Designing a minibinder against a fungal short-chain dehydrogenase

How can a small protein cover a surface that mixes hydrocarbon, backbone hydrogen-bonding groups and charge? This site on a short-chain dehydrogenase from leotiomyceta presents all three: a helical face bearing L26, L27 and L30, a strand running from R48 to V52, and charged residues such as R41, K110 and R168.

Target sequence: MSVPERTLTEDGIEMHLATNHIGHFLLTNLVMPKLIAAAQRGPRGATRVINVSSLSPTFATMRWSDVNFDKINRELPESEQPNYDVHRRWGTVEPENKAYIPLEGYNQSKVANILFGIAANKRLYEKHGILSVGLHPGIMQTELGRTTSQEAVDAVGAMFASGAFAFRSLGAGGATSLVAALDPKLKPGEIKDGKENYGSYLVDCQISDKAQPLAVSSSEAEKLWELSEELVHEKFAW

Starting binder, 72 residues: SDDPERVVLILDSFFDEESGRFELEVRIVRYDDDDDSFRAFFVSFDFGNDTVEPTTFGDDDILEEWARRFFR

Predicted starting complex, target first:
């Protein structure tokens, strides 16, 4: 799950952010012409980019002033500090006094997975009909029938029966990934009860409102897109 | 039509502590009956001083360009 020692790539990017986000960002954008072509042949929202995240967005945010974990946690702006209670519960001694906590490197990258989808929706949905959502794969049970739509339930059943998805390739919580892929009711996030981007983060086959406000913030998503372009040395306009 | 064309890209990655490698799982799902309705490939790479090479189920110019840019 997380890298035990703080590790940077040759380009100077912390390993979780580099692999879980920058790698995904670059690959998605390199594939984008094919996604756009496919979207022209189908209805709005049928072509999608699904970003597999975790529960991290419910308790973590981006570490903007120190993305590479060089600074002691208590020295960060309050909004960028880790959730210390979570880290104590997971066995970190004095998390306030550490710079690198492996789980927090992981957490930042998983928040980035959600923010990437939000920025992608702003750029792609109205113009090209491409939808992006993020999810926590969760543990799925027989509760699939209690999810967002019966059409999604029927499609999941049909895809398992046809072998369209390999169970092992979907990992734990594959049903949430299939809901994200197939549920026709999903759309770009909207404001609900004063919270941004409701609809951009799925947990347990349902839209979740449990993400930290900054983990689903449109302004944070724009900062992430711009940082990502800087780190890969290319601007992507679609 | 009853099965409109769509392409779904699903991106997941994880760190395997035992091997010391990151693996990127990319799944592409198509509803068009004329090809494989399902493709998956895996990219794995190593930290430290070792050369990092992607692992794929097949060659794709896009995957090769991604690897050149991401690892270099």
């Amino acid at each position: 799950m997380s890298v035990p020692e703080r590790t940077l790539t040759e380009d100077g990017i912390e390993m979780h952010l580099a692999t879980n986000h920058i790698g995904h960002f670059l690959l998605t954008n390199l594939v984008m012409p094919k996604l756009i072509a496919a979207a022209q042949r189908g209805p709005r929202g049928a072509t999608r980019v699904i970003n597999v995240s975790s529960l991290s967005p419910t308790f973590a945010t981006m570490r903007w002033s120190d993305v590479n974990f060089d600074k002691i946690n208590r020295e960060l702006p309050e909004s960028e500090q880790p959730n210390y209670d979570v880290h104590r519960r997971w066995g970190t001694v004095e998390p306030e006094n550490k710079a690198y906590i492996p789980l927090e490197g992981y957490n930042q990258s998983k928040v980035a997975n959600i923010l990437f989808g939000i920025a992608a929706n702003k750029r792609l949905y109205e113009k090209h009909g491409i939808l992006s959502v993020g999810l926590h794969p969760g543990i799925m049970q027989t509760e699939l029938g209690r999810t967002t739509s019966q059409e999604a339930v029927d499609a999941v059943g049909a895809m398992f029966a046809s072998g369209a998805f390999a169970f092992r390739s979907l990992g734990a919580g594959g049903a949430t990934s299939l809901v994200a892929a197939l549920d026709p009711k999903l759309k770009p996030g909207e404001i609900k009860d004063g919270k941004e981007n409701y609809g951009s983060y799925l947990v347990d086959c349902q839209i979740s409102d449990k993400a930290q406000p900054l983990a689903v913030s449109s302004s944070e998503a724009e900062k992430l897109w711009e940082l990502s372009e800087e780190l890969v040395h290319e601007k992507f306009a679609w | 039509s009853d099965d409109p064309e769509r392409v779904v890209l699903i991106l997941d990655s994880f760190f395997d502590e035992e091997s010391g490698r990151f693996e990127l799982e990319v799944r592409i799902v198509r509803y068009d009956d004329d090809d494989d309705s399902f493709r998956a490939f895996f990219v794995s790479f190593d930290f430290g001083n070792d050369t990092v090479e992607p692992t794929t189920f097949g060659d794709d110019d896009i995957l090769e360009e991604w690897a050149r840019r991401f690892f270099r």

All structures and effects described here come from computational prediction, and none has been confirmed by experiment. At the start, the binder's first strand pairs with the target's strand, while its helix lies against the target's helical face. Each step mutates the best design so far and is compared with it, and mutations carry forward only where stated.

What happens when the starting binder receives V7A, F38V and F70M? The set is predicted to be tolerated, with no real gain, so the starting design stays. In the first strand, A7 gives up valine's contact with target L35 and A38 but keeps the backbone hydrogen bonds to T47 and R48. In the helix, M70 trades target A18 and T19 for L26 while staying on G23. Binder position 38 only grazes the target with either side chain.

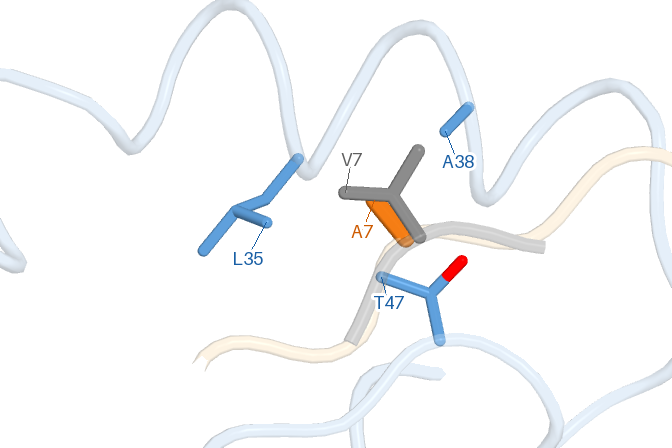
V7A near target L35, A38 and T47, with the old side chain gray, the new one orange and target residues blue. Here and below, any dashes link polar atoms that lie close in one sampled model; only those that persist from model to model count as bonds in the text.

How does the binder respond to R27L in its second strand and W66F in its helix? The pair is predicted to strengthen binding and becomes the best design so far. Binder R27 hydrogen-bonded to the backbone of target S169 and touched L170, whereas leucine rests on target F160 and F167. F66 loses tryptophan's hydrogen bond to target G23 but still covers G23, L26, L27 and L30. Matching leucine to an aromatic patch plausibly helps, though the two effects cannot be separated.

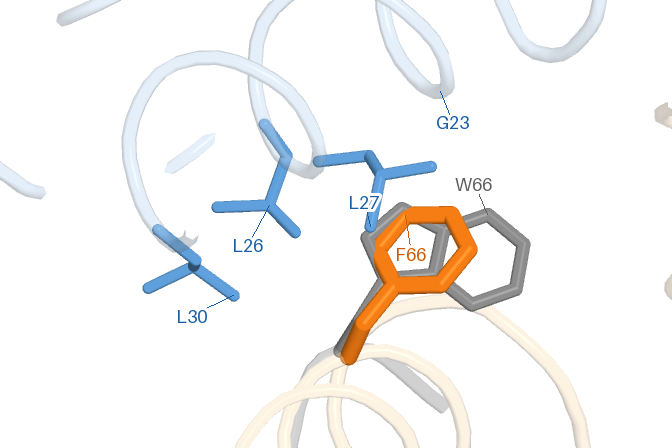
W66F beside target G23, L26, L27 and L30.

What follows from I10M and F14Y in the first strand, with F22L in the second? The predicted effect is positive, and all three carry forward. Isoleucine touched target I50, and the longer, flexible methionine also reaches V52 and S177. Y14 adds target R168 to the existing contact with S169, while L22 keeps phenylalanine's partners, target V3, M15, H16 and T19. Binder S13 also gains hydrogen bonds to target K110 and S169. Broader coverage by the first strand may explain the gain, but the credit is shared.

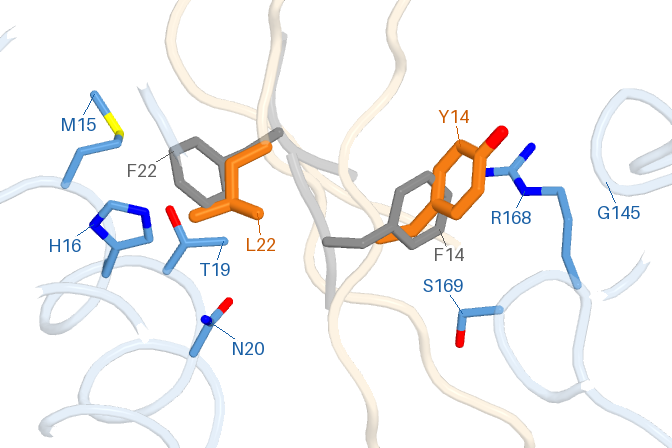
F22L and F14Y with target residues including M15, H16, T19, R168 and S169.

What do D3K in the opening loop and V8I in the first strand do? They are predicted to be tolerated, scoring about level, and are not kept. Binder position 3 only brushes target R41 with either charge, which may be why the reversal shows little effect. Valine at position 8 made only glancing contacts, and the larger isoleucine settles against target R48.

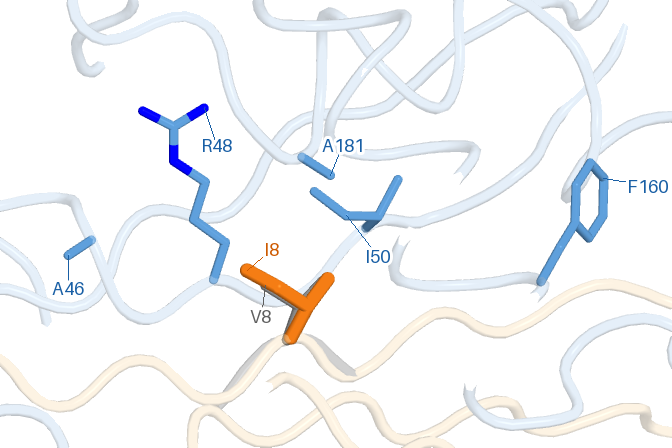
V8I among target A46, R48, I50, F160 and A181.

And if D3K and V8I are joined by I28L in the second strand? This variant scores far below the best design so far. I8 touches target R48 and A181, but binder S13 loses its hydrogen bonds to target K110 and S169, and Y14 leaves S169. Comparison with the previous step points to I28L, although neither residue at position 28 makes steady contact with the target. Isoleucine's branch near the backbone suits strands, so leucine may unsettle the binder's own sheet.

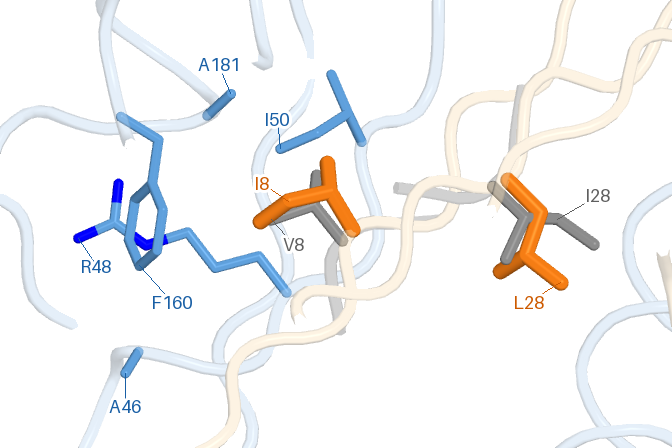
V8I and I28L, with target A46, R48, I50, F160 and A181.

What about D3K and I28L together with V26I? The predicted effect is strongly negative, and no reliable binding arrangement emerges. Binder V26, in the second strand, had rested on target L27, where an added methyl group might crowd the fit. But I28L is present again and could account for the loss without any harm from V26I.

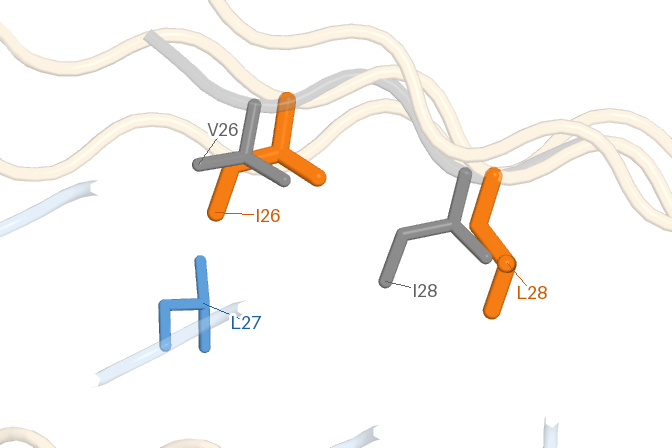
V26I and I28L, with target L27.

How do F15H in the first strand and L27F in the second fare? They are predicted to weaken binding greatly. Binder F15 covered target M1, S2 and V3, and the more polar histidine retains only M1. At binder position 27, phenylalanine touches target A172 instead of leucine's partner F167. The salt bridge from binder D12 to target K110 also disappears. Either loss of nonpolar contact could contribute.

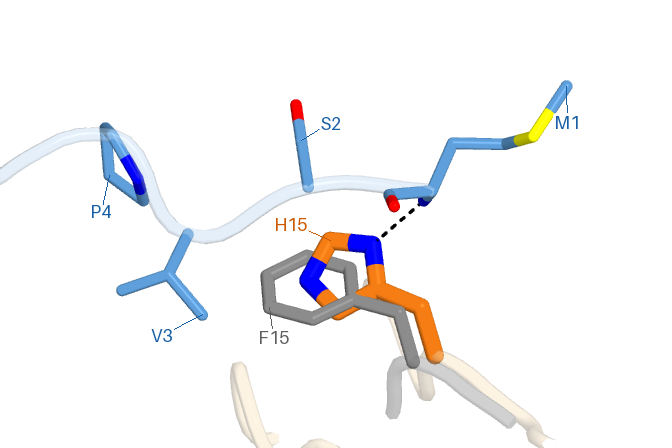
F15H beside target M1, S2, V3 and P4.

What is the effect of L24I in the second strand with A40V in the third? The pair is predicted to be very damaging. I24 keeps target G23 and H24 and adds T19, while V40 reaches target V153 and V156, where alanine had no steady partner. However, binder S13 exchanges its hydrogen bonds to target K110 and S169 for one to H24, and Y14 leaves S169. The new contacts may come at the price of displacing the first strand.

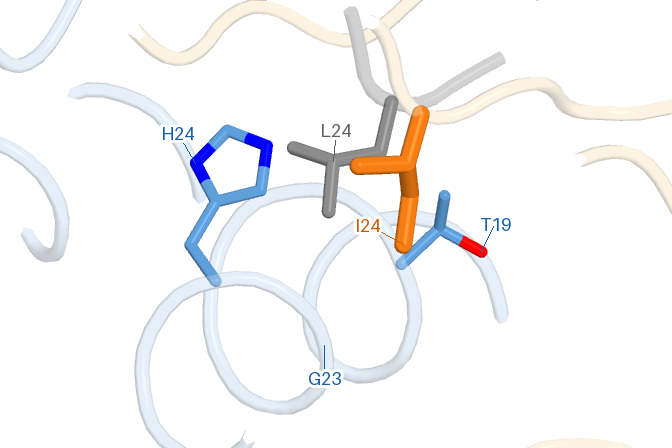
L24I beside target T19, G23 and H24.

How does L24I do alongside Y31I and V43S, in the second and third strands? The design scores far below the best design so far. Here I24 loses target G23 and only skims H24, and binder S13 again switches from target K110 and S169 to H24. I31 just reaches target L182, where tyrosine had no steady contact, and position 43 has none before or after. Leucine's shape may fit position 24 better, but serine, less suited to a strand than valine, could also weaken the sheet.

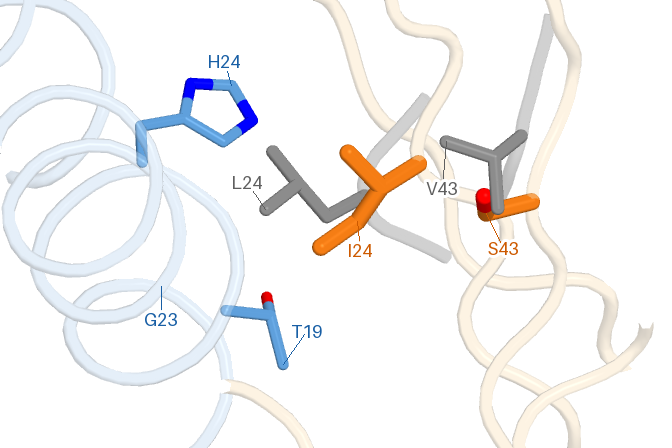
L24I and V43S, with target T19, G23 and H24.

What comes of pairing A40Y in the third strand with F66L in the helix? The predicted effect is sharply negative, and the binder can no longer be placed with confidence. Binder F66 had spread its ring across target G23, L26, L27 and L30, an area leucine may be too small to cover. Tyrosine also adds considerable bulk where alanine had no steady target contact. Either could be responsible.

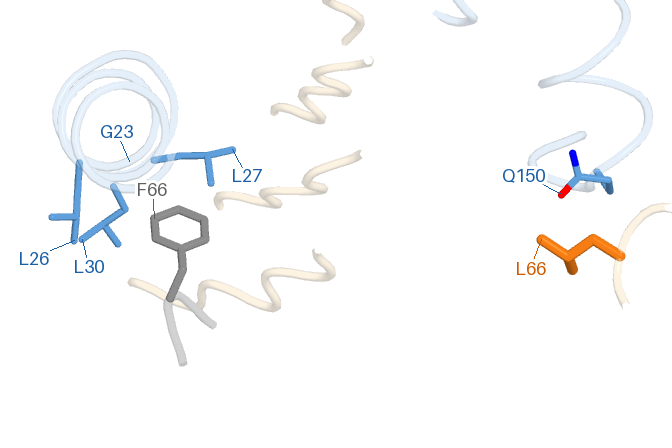
F66L laid onto the earlier design's pose, with target G23, L26, L27, L30 and Q150.

What if A40L is combined with F71L, in the binder's tail? This is predicted to be highly damaging, with no dependable model of the complex. Binder F71 lay against target T19 and G23, and glycine's lack of a side chain leaves room for a flat ring. Losing that ring may matter. So may crowding at position 40, where valine, tyrosine and leucine all appear in poorly scoring variants, though never alone.

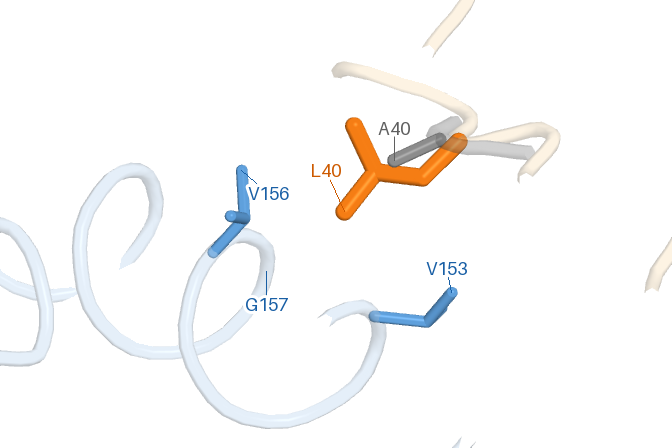
A40L near target V153, V156 and G157.

What happens with S13D and Y14Q in the first strand, plus F66L? Binding is predicted to weaken severely. D13 stays on target N20 and turns serine's hydrogen bond with K110 into a salt bridge, but the bond to S169 goes. Q14 leaves target R168 and S169, hardly reaching T142 and R146. L66 retains target L27 and adds V31, losing G23, L26 and L30. The binder shifts, and its E23 and E25 lose their salt bridges to target R168. One new charge pair apparently cannot offset these losses.

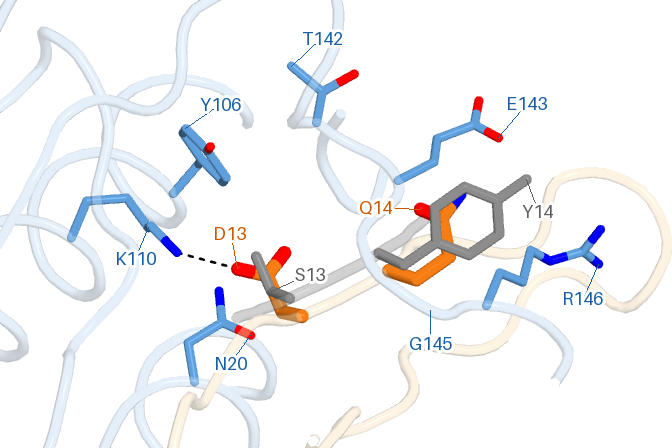
S13D and Y14Q with target residues including N20, K110, T142 and R146.

How does the design take V7A with L22P? It scores far below the best design so far. A7 again loses target L35 and A38 while keeping its backbone bonds. Of leucine's partners, target V3, M15, H16 and T19, P22 retains only T19, and binder S13 lets go of target K110 and S169. Proline lacks a backbone NH and tends to disrupt strands, making it the likelier cause, especially as V7A was part of a tolerated set earlier.

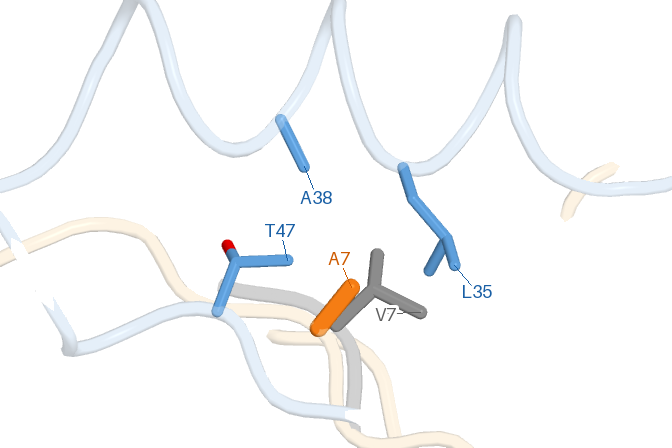
V7A near target L35, A38 and T47.

What results from V8I in the first strand with F38V in the third? The pair is predicted to be advantageous and becomes the best design so far. I8 rests on target R48, where valine was only loosely engaged. V38 gives up phenylalanine's faint contact with target F160, and binder E25 loses a hydrogen bond to target S169. Both new residues suit strands, which may help, but the contacts explain little. Each appeared earlier in a set that scored level, so neither earns sole credit.

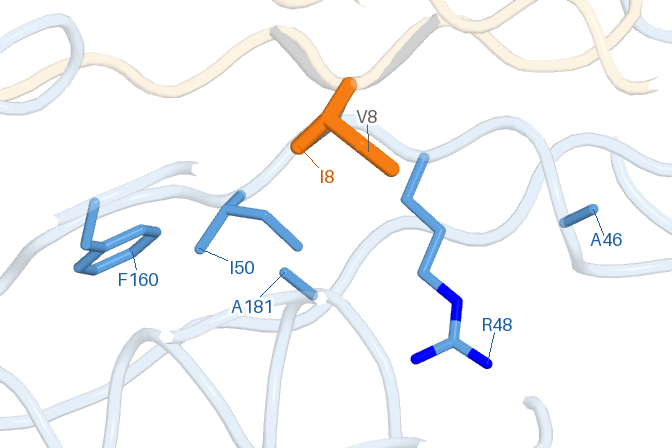
V8I among target A46, R48, I50, F160 and A181.

On this background, what do V7A and Y31I do? Their predicted effect is strongly negative. A7 once more loses target L35 and A38, and I31 gains only a faint contact with target L182. Elsewhere, binder S13 leaves target N20, and binder F47 leaves target T9 and M15. Y31I has now appeared in two poor variants, which suggests that tyrosine supports the binder's fold, although V7A may cost more in this setting.

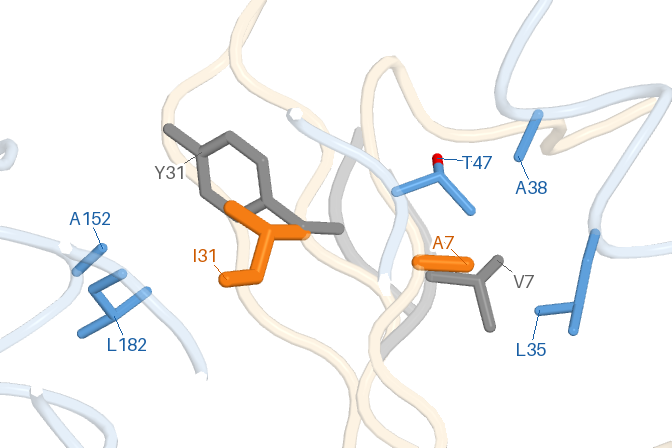
V7A and Y31I, with target L35, A38, T47, A152 and L182.

What is the effect of D32N in the second strand and T51S in a loop? The pair scores below the best design so far. One mutation removes a charge and the other a methyl group, at positions with no steady target contact before or after. Binder E5 loses its contact with target R41, but the contacts offer no clear explanation.

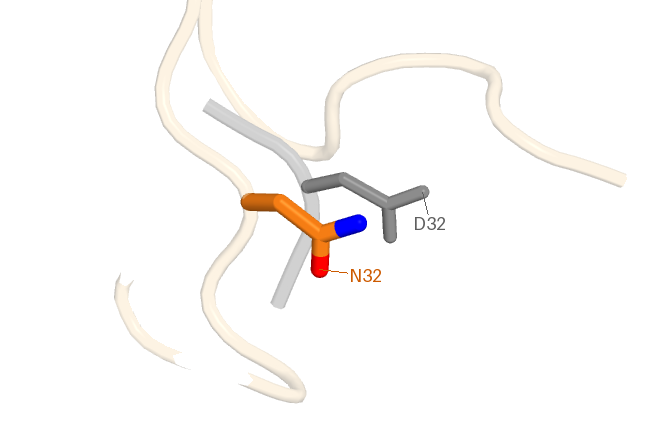
D32N, with no target residue close enough to be drawn.

What do E5W and M10W, both in the first strand, produce? They are predicted to be very damaging, leaving the binder's position uncertain. Binder E5 lay against the positively charged target R41, and M10 fitted among target I50, V52, F167 and S177. A large, rigid indole may not fit where methionine can bend, though the change at position 5 could also contribute.

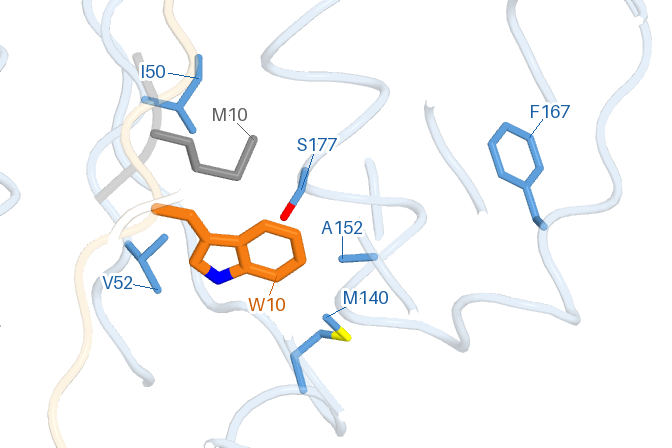
M10W with target I50, V52, M140, A152, F167 and S177.

The best design overall carries V8I, M10 from I10M, Y14 from F14Y, and the mutations F22L, R27L, F38V and W66F. It scores far above the start, and its interface is predicted with confidence.

Final sequence: SDDPERVILMLDSYFDEESGRLELEVLIVRYDDDDDSVRAFFVSFDFGNDTVEPTTFGDDDILEEFARRFFR

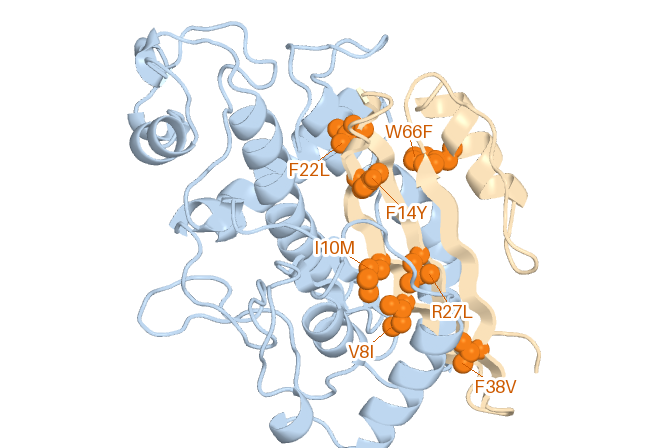
The final complex, with the target pale blue, the binder pale orange and side chains that differ from the start as orange spheres.

For this target, the predictions favor a binder strand whose V7, L9 and L11 pair through the backbone with target R48, I50 and V52, with isoleucine at position 8 and flexible methionine at 10. They favor nonpolar side chains around it: F15 on the target's N-terminus, L22 by target M15 and H16, L24 by target H24, and L27 on target F167. Binder rings at 66, 70 and 71 cover the helical face around target G23. Polar contacts complete the modelled interface, with binder D12 and S13 meeting target K110, and binder E23, E25 and Y14 meeting target R168.

The predictions argue against proline at binder position 22, leucine in place of the rings at 66 and 71, and added bulk at 40 or tryptophan at 10, though each was tested only alongside other mutations. They also favor keeping binder I28 and probably Y31, since a residue with no steady target contact may still hold the binding surface in shape.